Target, a CoA-binding protein from the Bacteroidota/Chlorobiota group: MGMKDILEKVNTIAVIGFSGDSNRPSNIIGKYLSEKGYKVYGVNPNLWRKKVDDVNIVKRISKLPEKIDLFNIFRNPEFLPEVVQEIAALPYKPHAIWTQLGVINAKAKAFAEENGIKYIEDECIYLIHRNEFK

Starting design, a 77-residue minibinder: SLEEKFKQFLRPDGSPLFALIFNEIIVAHREGNPDIKDVVEFMRLMLKKYGVDVSEMKSWYPKSDYDKFVELLEKYS

Modelled complex:
């Protein structure tokens, strides 16, 4: 199942490392996805706002109020194994984990795939969506 | 003009979405896109116009991508 097919299937997206700063990539891209009709949550333990534009904020993955189809990750690559372990521990399986440009961690990727989770690594979801869904 | 060509990277008030231009540069480099010179020039134009030092973007990206971005800004200047 390719990147376009995933984007056609998913409805709920959690942006891991979502920023309240409108200059940062996770803010801009999360807003883009929301504007394109996805239901977008932001996950950031250090963001005290409950909502930024149309993006609802929670402090951790376990606090997401519904099943998440796609996890889009903007965290420092060092933390990817921990993040993927948290996702794999959910009582459901997302359609995909999708890491942003430069967010590369071979251990995290291997672990996700060993748990049957589709893993898109080092790809910009904005660029893929813009190019596929003009 | 470069601003017309890269209008999709501008907010309605004309201010640039620097993070998207950064992403465009990285991917253009990876794919050998001939437009890379123009998108790098557009980034430089916007950094100058808005008085933004490229080092302000350092914390927005993993170090390897930020270093590549700085390299590309120099290469296509």
């Amino acid at each position: 199942m390719g990147m376009k097919d995933i984007l056609e299937k998913v409805n709920t997206i959690a942006v891991i490392g979502f920023s309240g700063d409108s200059n940062r990539p996770s803010n801009i891209i999360g807003k883009y996805l929301s504007e394109k009709g996805y239901k977008v949550y932001g996950v950031n333990p250090n963001l005290w706002r409950k909502k930024v534009d149309d993006v609802n904020i929670v402090k951790r993955i376990s606090k997401l109020p519904e099943k998440i189809d796609l996890f889009n990750i903007f965290r420092n690559p060092e933390f990817l194994p921990e993040v993927v372990q948290e996702i794999a521990a959910l009582p459901y399986k997302p359609h995909a984990i999708w890491t942003q440009l430069g967010v590369i961690n071979a251990k995290a990727k291997a672990f996700a795939e060993e748990n049957g989770i589709k893993y898109i690594e080092d790809e910009c979801i904005y660029l893929i969506h813009r190019n596929e869904f003009k | 003009s470069l601003e017309e060509k890269f209008k999709q990277f501008l907010r309605p008030d004309g201010s640039p979405l620097f993070a998207l231009i950064f992403n465009e540069i990285i991917v253009a480099h990876r794919e050998g896109n001939p437009d890379i010179k123009d998108v790098v020039e557009f980034m430089r134009l916007m950094l100058k116009k808005y008085g933004v030092d490229v080092s302000e973007m350092k914390s927005w990206y993993p170090k390897s991508d930020y270093d590549k971005f700085v390299e590309l800004l120099e290469k296509y200047s």

The site on the target combines helix residues (Pro25, Ile28, Ile29, Pro77, Tyr126, Leu127, Arg130) with loop residues (Ser22 to Arg24, Gln100 to Val103, Asp122, Cys124). The binder lays its second helix across this surface, from Ala19 to Arg30. A preceding loop reaches toward the target's Ser22 and Ile28, while binder residues 59 to 65 meet the target around Arg24, Pro25, Pro77 and Gly102.

All structures and binding effects here are computed predictions, and none has been measured. Each design is compared with the parent, meaning the best design up to that point.

## Design 1: Q8E + L17K

Binding to the target under Q8E + L17K is predicted to improve. Both positions lie in the binder's loop before helix 2. Gln8 only grazes the target's Arg130, whereas Glu8 lies against it, forms a salt bridge with it and hydrogen-bonds to the target's Tyr126. Lys17 keeps the contact that Leu17 has with the target's Ile28, as the long hydrocarbon stem of lysine allows. This design alone cannot apportion the gain between the mutations. It becomes the parent.

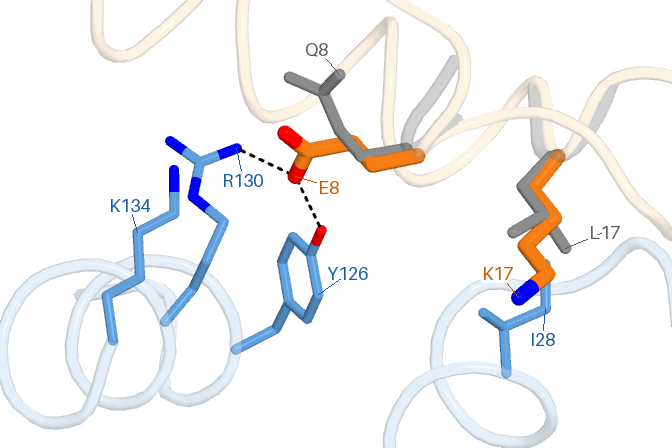
Q8E + L17K near the target's Ile28, Tyr126, Arg130 and Lys134, with old side chains in gray, new ones in orange and target residues in blue. The close-ups each come from a single predicted structure, whose polar contacts are dashed; the text counts only contacts that most of the models share.

## Design 2: E8Q

With E8Q, the modelled hold of the binder on the target is essentially unchanged. Restoring glutamine removes the salt bridge to the target's Arg130 and the hydrogen bond to its Tyr126, so these bonds appear to be worth little on balance. Because this design is the starting sequence with only L17K, it points to Lys17 as the main source of the earlier gain, though the contacts do not show why. The parent keeps Glu8.

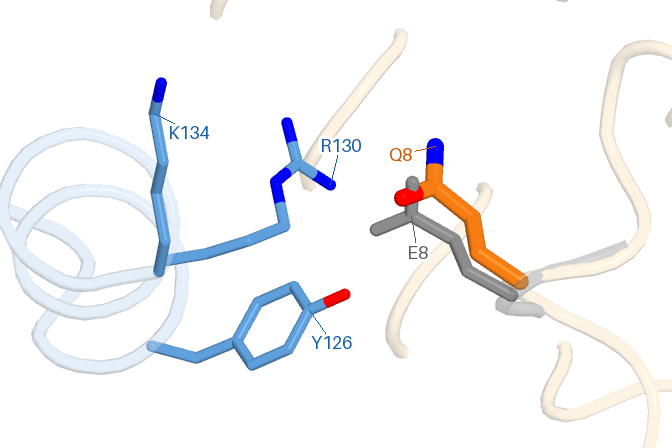
E8Q beside the target's Tyr126, Arg130 and Lys134.

## Design 3: F9L + K17R + L20M

As a result of F9L + K17R + L20M, predicted affinity decreases sharply. No reliable complex emerges, so only the parent's contacts can guide an explanation. There, Phe9 brushes the target's Tyr126 and Arg130, Lys17 rests on its Ile28, and Leu20 of helix 2 fits against its Ile28, Ile29 and Tyr126. Exchanging branched leucine for flexible methionine may spoil that hydrophobic fit, but the loop mutations could also contribute. The parent stays.

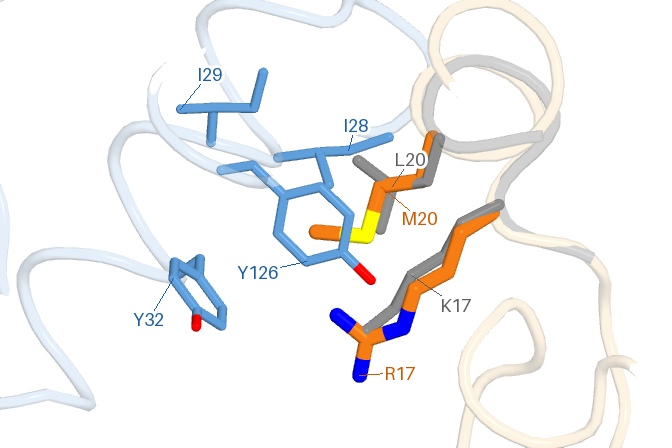
L20M and K17R with the target's Ile28, Ile29, Tyr32 and Tyr126.

## Design 4: P62F

If the binder takes on P62F, its engagement with the target will likely be impaired. Pro62, in the loop between binder helices 4 and 5, sits against the target's Pro77 and Gly102. Phenylalanine keeps these partners and also reaches the target's Arg75, Asn76 and Val103, so a wider contact does not ensure a better prediction. Proline may be useful for stiffening the loop, or the larger ring may crowd the site. Pro62 is retained.

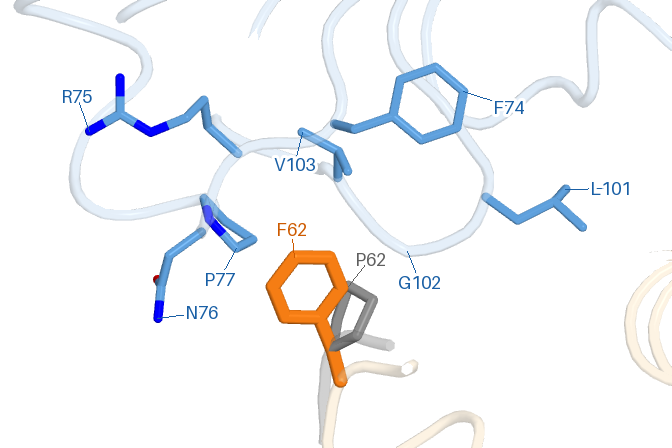
P62F among the target's Arg75, Asn76, Pro77, Gly102 and Val103.

## Design 5: F9T + L20K + Y61F

For F9T + L20K + Y61F, the model expects binding to fall steeply. It cannot place the binder with any certainty. L20K puts a charge where the parent meets the target's Ile28, Ile29 and Tyr126, a plausible cause because burying a charge is costly. F9T also removes a ring near the target's Arg130, and Y61F takes the hydroxyl from a loop residue touching its Pro25. The effects cannot be separated, and none of these mutations is kept.

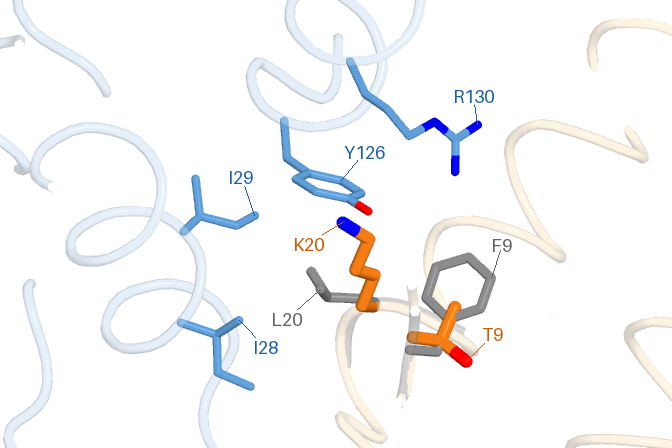
L20K and F9T, laid onto the parent's pose, near the target's Ile28, Ile29, Tyr126 and Arg130.

## Design 6: E24A

Binding to the target under E24A is predicted to improve. Glu24, on binder helix 2, forms a salt bridge with the target's Arg130. Alanine gives this up and makes only light contact with the target's Leu127. One reading is that a carboxylate beside this hydrophobic surface costs more in lost hydration than its salt bridge repays, especially with Glu8 already paired to Arg130. Alanine also favors a helical backbone. This design becomes the parent.

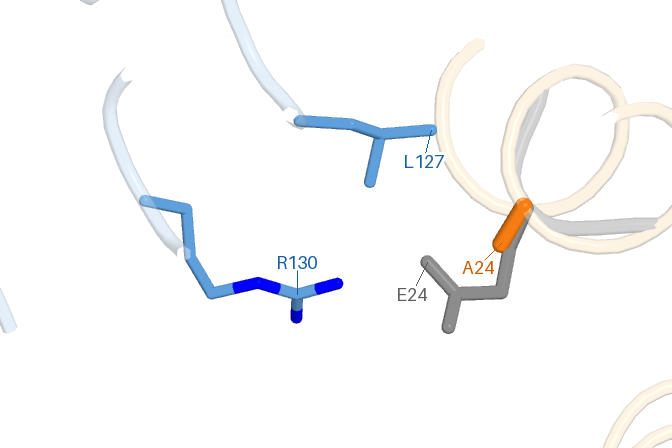
E24A next to the target's Leu127 and Arg130.

## Design 7: E8R + A24P + Y61W

With E8R + A24P + Y61W, the predicted hold of the binder on the target loosens drastically. The bound arrangement is too uncertain to read. Each mutation carries a chemical risk: Arg8 replaces the acidic partner of the target's Arg130 with a like charge, Pro24 interrupts backbone hydrogen bonding within helix 2, and Trp61 brings a larger ring to the contact with the target's Pro25. Any of them could be responsible. The parent is unchanged.

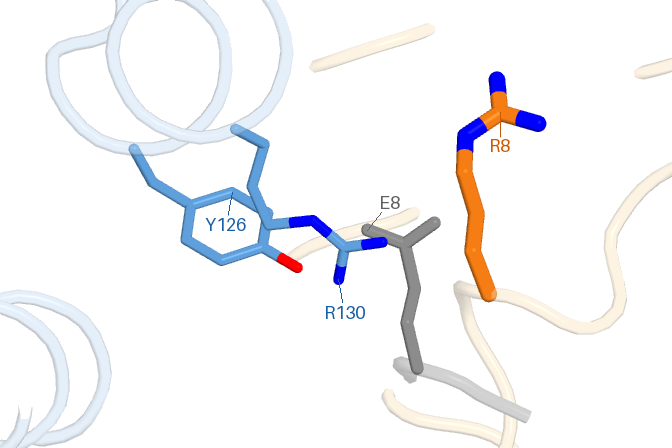
E8R beside the target's Tyr126 and Arg130.

## Design 8: K17E + L20Y + R30K

As a result of K17E + L20Y + R30K, computed affinity drops a long way. No dependable binding mode is found. Glu17 reverses the charge next to the target's Ile28, and Tyr20 puts a bulky, polar-tipped ring in leucine's hydrophobic seat. In the parent, Arg30 of helix 2 binds the target's Asp122 through both a salt bridge and a hydrogen bond to its backbone, a geometry that lysine may not reproduce. The loss belongs to the combination, which is dropped.

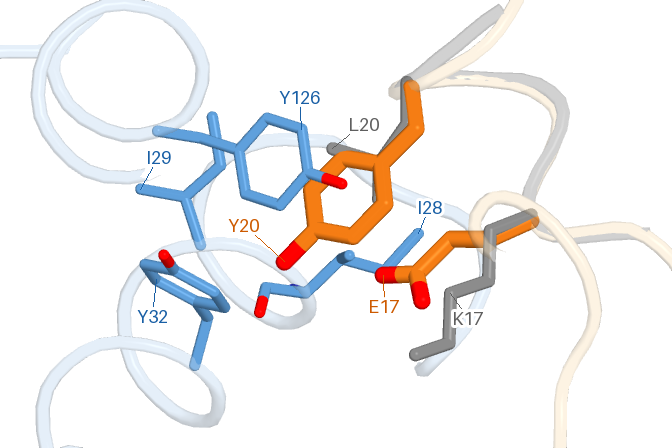
L20Y and K17E, superimposed on the parent's pose, with the target's Ile28, Ile29, Tyr32 and Tyr126.

## Design 9: R11A

If the binder takes on R11A, its engagement with the target will likely be impaired. Arg11 extends from the loop before helix 2 and hydrogen-bonds to the backbone of the target's Ser22. Alanine has neither the reach nor a side-chain donor, and makes no lasting contact. As this is the only mutation, the result suggests that arginine usefully tethers this edge of the interface. Arg11 stays.

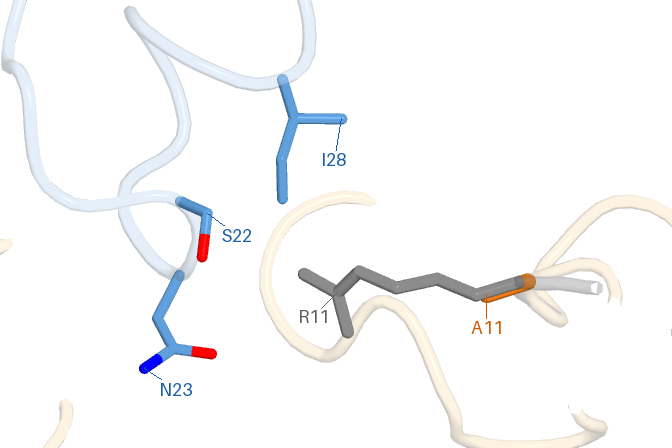
R11A near the target's Ser22, Asn23 and Ile28.

## Design 10: L20Y + I26L

For L20Y + I26L, the model expects binding to fall markedly. Tyr20 still meets the target's Ile28 and Tyr126 but loses Ile29. Further along helix 2, Leu26 only skims the target's Leu101, against which Ile26 sits firmly. The binder's Arg30 also loses its salt bridge to the target's Asp122. Together these changes suggest that the helix seats less well along its length, though either mutation could be the cause. Neither is carried forward.

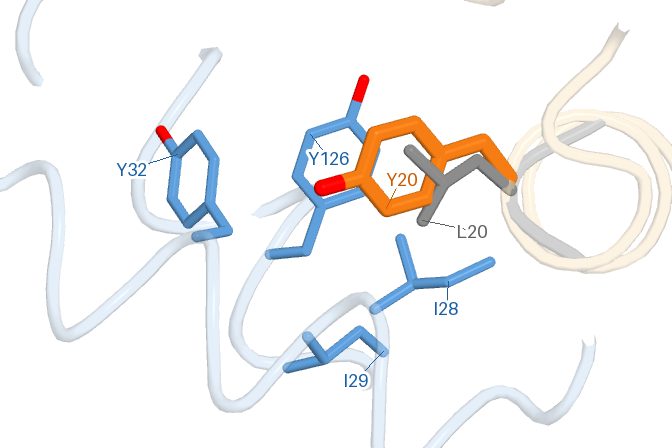
L20Y against the target's Ile28, Ile29, Tyr32 and Tyr126.

## Design 11: R11A + A19L

Binding to the target under R11A + A19L is predicted to be severely impaired. The model settles on no trustworthy complex. R11A removes the hydrogen bond to the target's Ser22, but alone it causes a smaller loss, so A19L appears to add damage. Ala19 of helix 2 lies directly against the target's Pro25, where there is probably too little room for leucine. The parent stands.

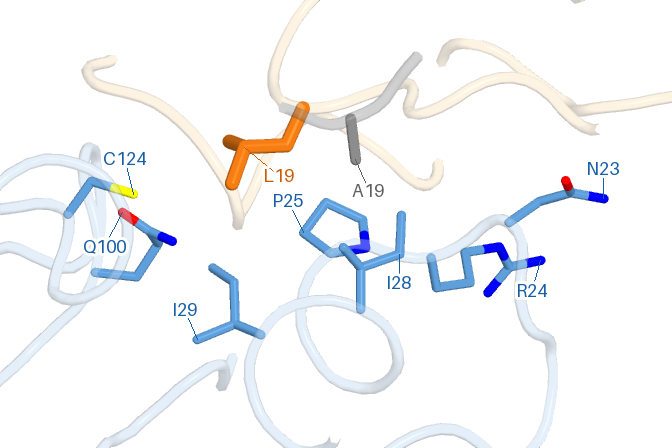
A19L amid the target's Asn23, Arg24, Pro25, Ile28, Ile29, Gln100 and Cys124.

## Design 12: E41K + V52A + D65L

With E41K + V52A + D65L, the modelled hold of the binder on the target tightens. Position 41, in helix 3, and position 52, in a loop, have no persistent target contact before or after. Asp65, in helix 5, hydrogen-bonds to the backbone of the target's Gly102 but sits near the like charge of its Asp122. Leu65 trades that bond for nonpolar contact with the target's Leu101 and Gly102, and removes the repulsion. This is the most visible explanation, although the other mutations may act indirectly. All three pass into the new parent.

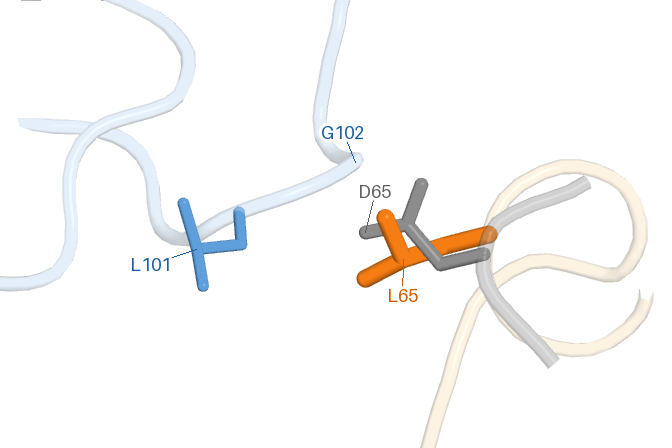
D65L beside the target's Leu101 and Gly102.

## Design 13: A19M + L20K

As a result of A19M + L20K, predicted affinity decreases greatly. The position of the binder on the target is left unresolved. Met19 asks for more space at the target's Pro25, while Lys20 brings a charge to the hydrophobic patch of its Ile28, Ile29 and Tyr126. Either could unseat helix 2, in line with the earlier combinations that alter these positions. The parent keeps Ala19 and Leu20.

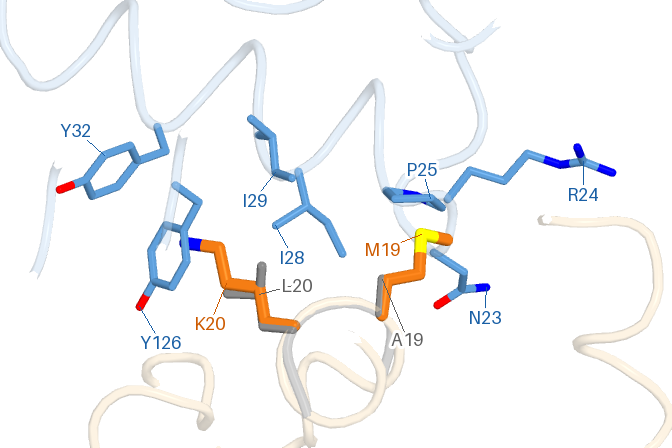
L20K and A19M, overlaid on the parent's pose, near the target's Pro25, Ile28, Ile29 and Tyr126.

## Design 14: E8L + W60Y + Y61E

If the binder takes on E8L + W60Y + Y61E, its engagement with the target will likely be much weaker. Leu8 touches the target's Arg130 but makes none of the polar bonds of Glu8. In helix 4, Trp60 covers the target's Asn23, Arg24 and Pro25, whereas the smaller Tyr60 misses Pro25, and Glu61 only grazes it. The binder's Ser59 also loses its hydrogen bond to the target's Arg24, and its Pro62 leaves the target's Pro77. Since the bonds of Glu8 seem dispensable in design 2, the loss of aromatic cover over Pro25 is the likelier cause. The design is set aside.

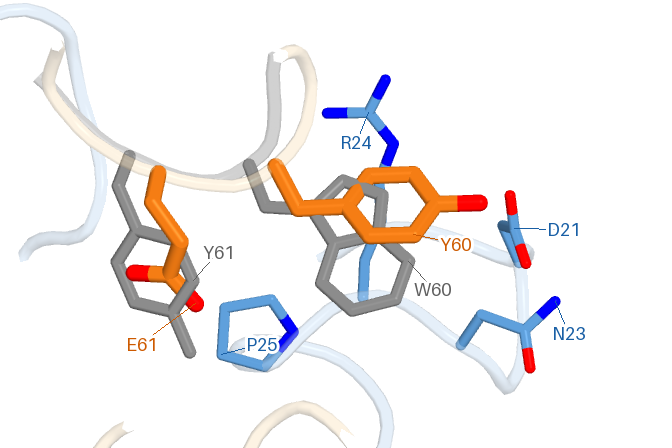
W60Y and Y61E with the target's Asp21, Asn23, Arg24 and Pro25.

## Design 15: A24L + R30H + W60H

For A24L + R30H + W60H, the model expects binding to fall. Leu24 touches the target's Leu127 as lightly as alanine does. His60 keeps tryptophan's partners, the target's Asn23, Arg24 and Pro25, although with a smaller ring. The clearest change is at position 30, where the shorter, mostly neutral histidine loses both the salt bridge and the backbone hydrogen bond to the target's Asp122. That probably contributes, but is not tested alone. Added contact between the binder's Glu8 and the target's Arg130 does not compensate, and the parent stays.

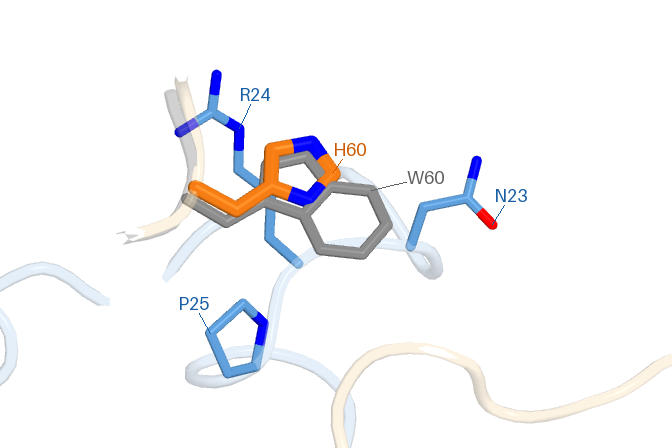
W60H over the target's Asn23, Arg24 and Pro25.

## Design 16: L65A

Binding to the target under L65A is predicted to be roughly preserved. Ala65 has only faint contact with the target's Leu101 and Gly102, while the binder's Pro62 gains contact with the target's Val103. Leucine's bulk therefore seems unnecessary. If position 65 drives the gain in design 12, removing the acid near the target's Asp122 probably matters more than adding hydrophobic surface. The parent keeps Leu65.

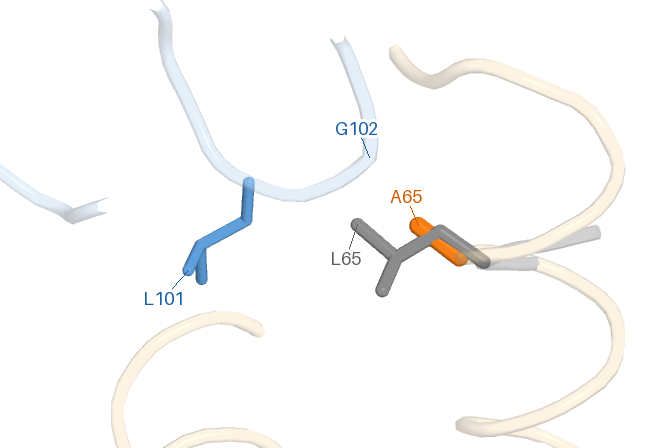
L65A next to the target's Leu101 and Gly102.

## Design 17: F9D

With F9D, the computed hold of the binder on the target is about the same. Phe9 is only loosely in touch with the target's Tyr126 and Arg130, and Asp9 forms a salt bridge with Arg130. Meanwhile the binder's Glu8 loses its hydrogen bond to Tyr126, and its Leu20 loses contact with the target's Ile29. These changes may offset one another, and again a salt bridge to Arg130 brings no evident net benefit. Phe9 is retained.

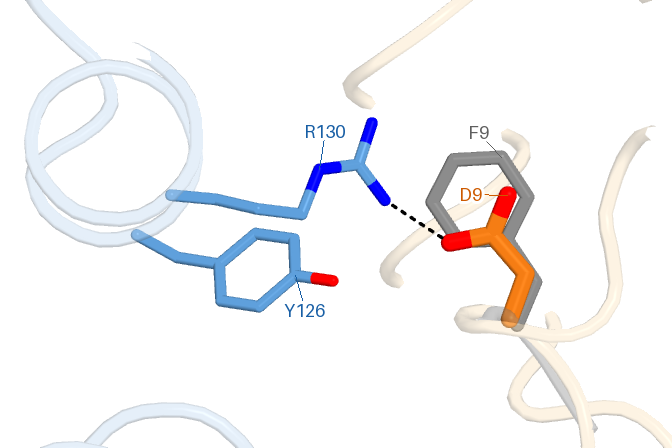
F9D beside the target's Tyr126 and Arg130.

## The best design

Design 12 is the best overall, carrying Q8E + L17K + E24A + E41K + V52A + D65L. It is predicted to bind far better than the starting design, and its interface is modelled with confidence.

Final sequence: SLEEKFKEFLRPDGSPKFALIFNAIIVAHREGNPDIKDVVKFMRLMLKKYGADVSEMKSWYPKSLYDKFVELLEKYS

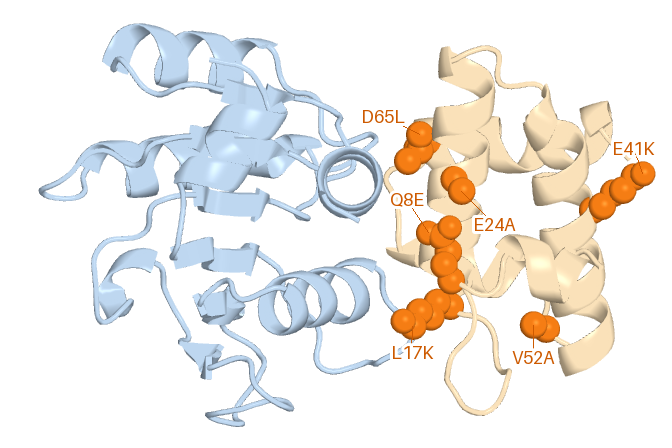
The whole final complex, with the target in pale blue, the binder in pale orange and side chains that differ from the start as orange spheres.

## What this target wants from a binder

The predictions favor a closely fitted helix 2, with small Ala19 against the target's Pro25 and Leu20 against its Ile28, Ile29 and Tyr126. Every design that alters either position fares far worse, though always with other mutations present. The binder's Asn23, Ile26 and Val27 continue this face over the target's Leu101, Cys124 and Leu127. At binder position 24, alanine is preferred to glutamate.

Around this core, the predictions favor Arg11 for the backbone of the target's Ser22 and, on less direct evidence, Arg30 for its Asp122 and Lys17 beside its Ile28. They also favor keeping the aromatic Trp60 and Tyr61 over the target's Pro25, with Ser59 bonded to its Arg24 and Pro62 against its Pro77. Binder position 65 appears best left uncharged, with leucine and alanine serving about equally.

The changes to avoid, on these predictions, are added bulk at binder positions 19 and 62, a charge or large ring at 20, loss of either anchoring arginine, and an acid near the target's Asp122. Salt bridges to the target's Arg130 look attractive in the structures but offer little predicted gain.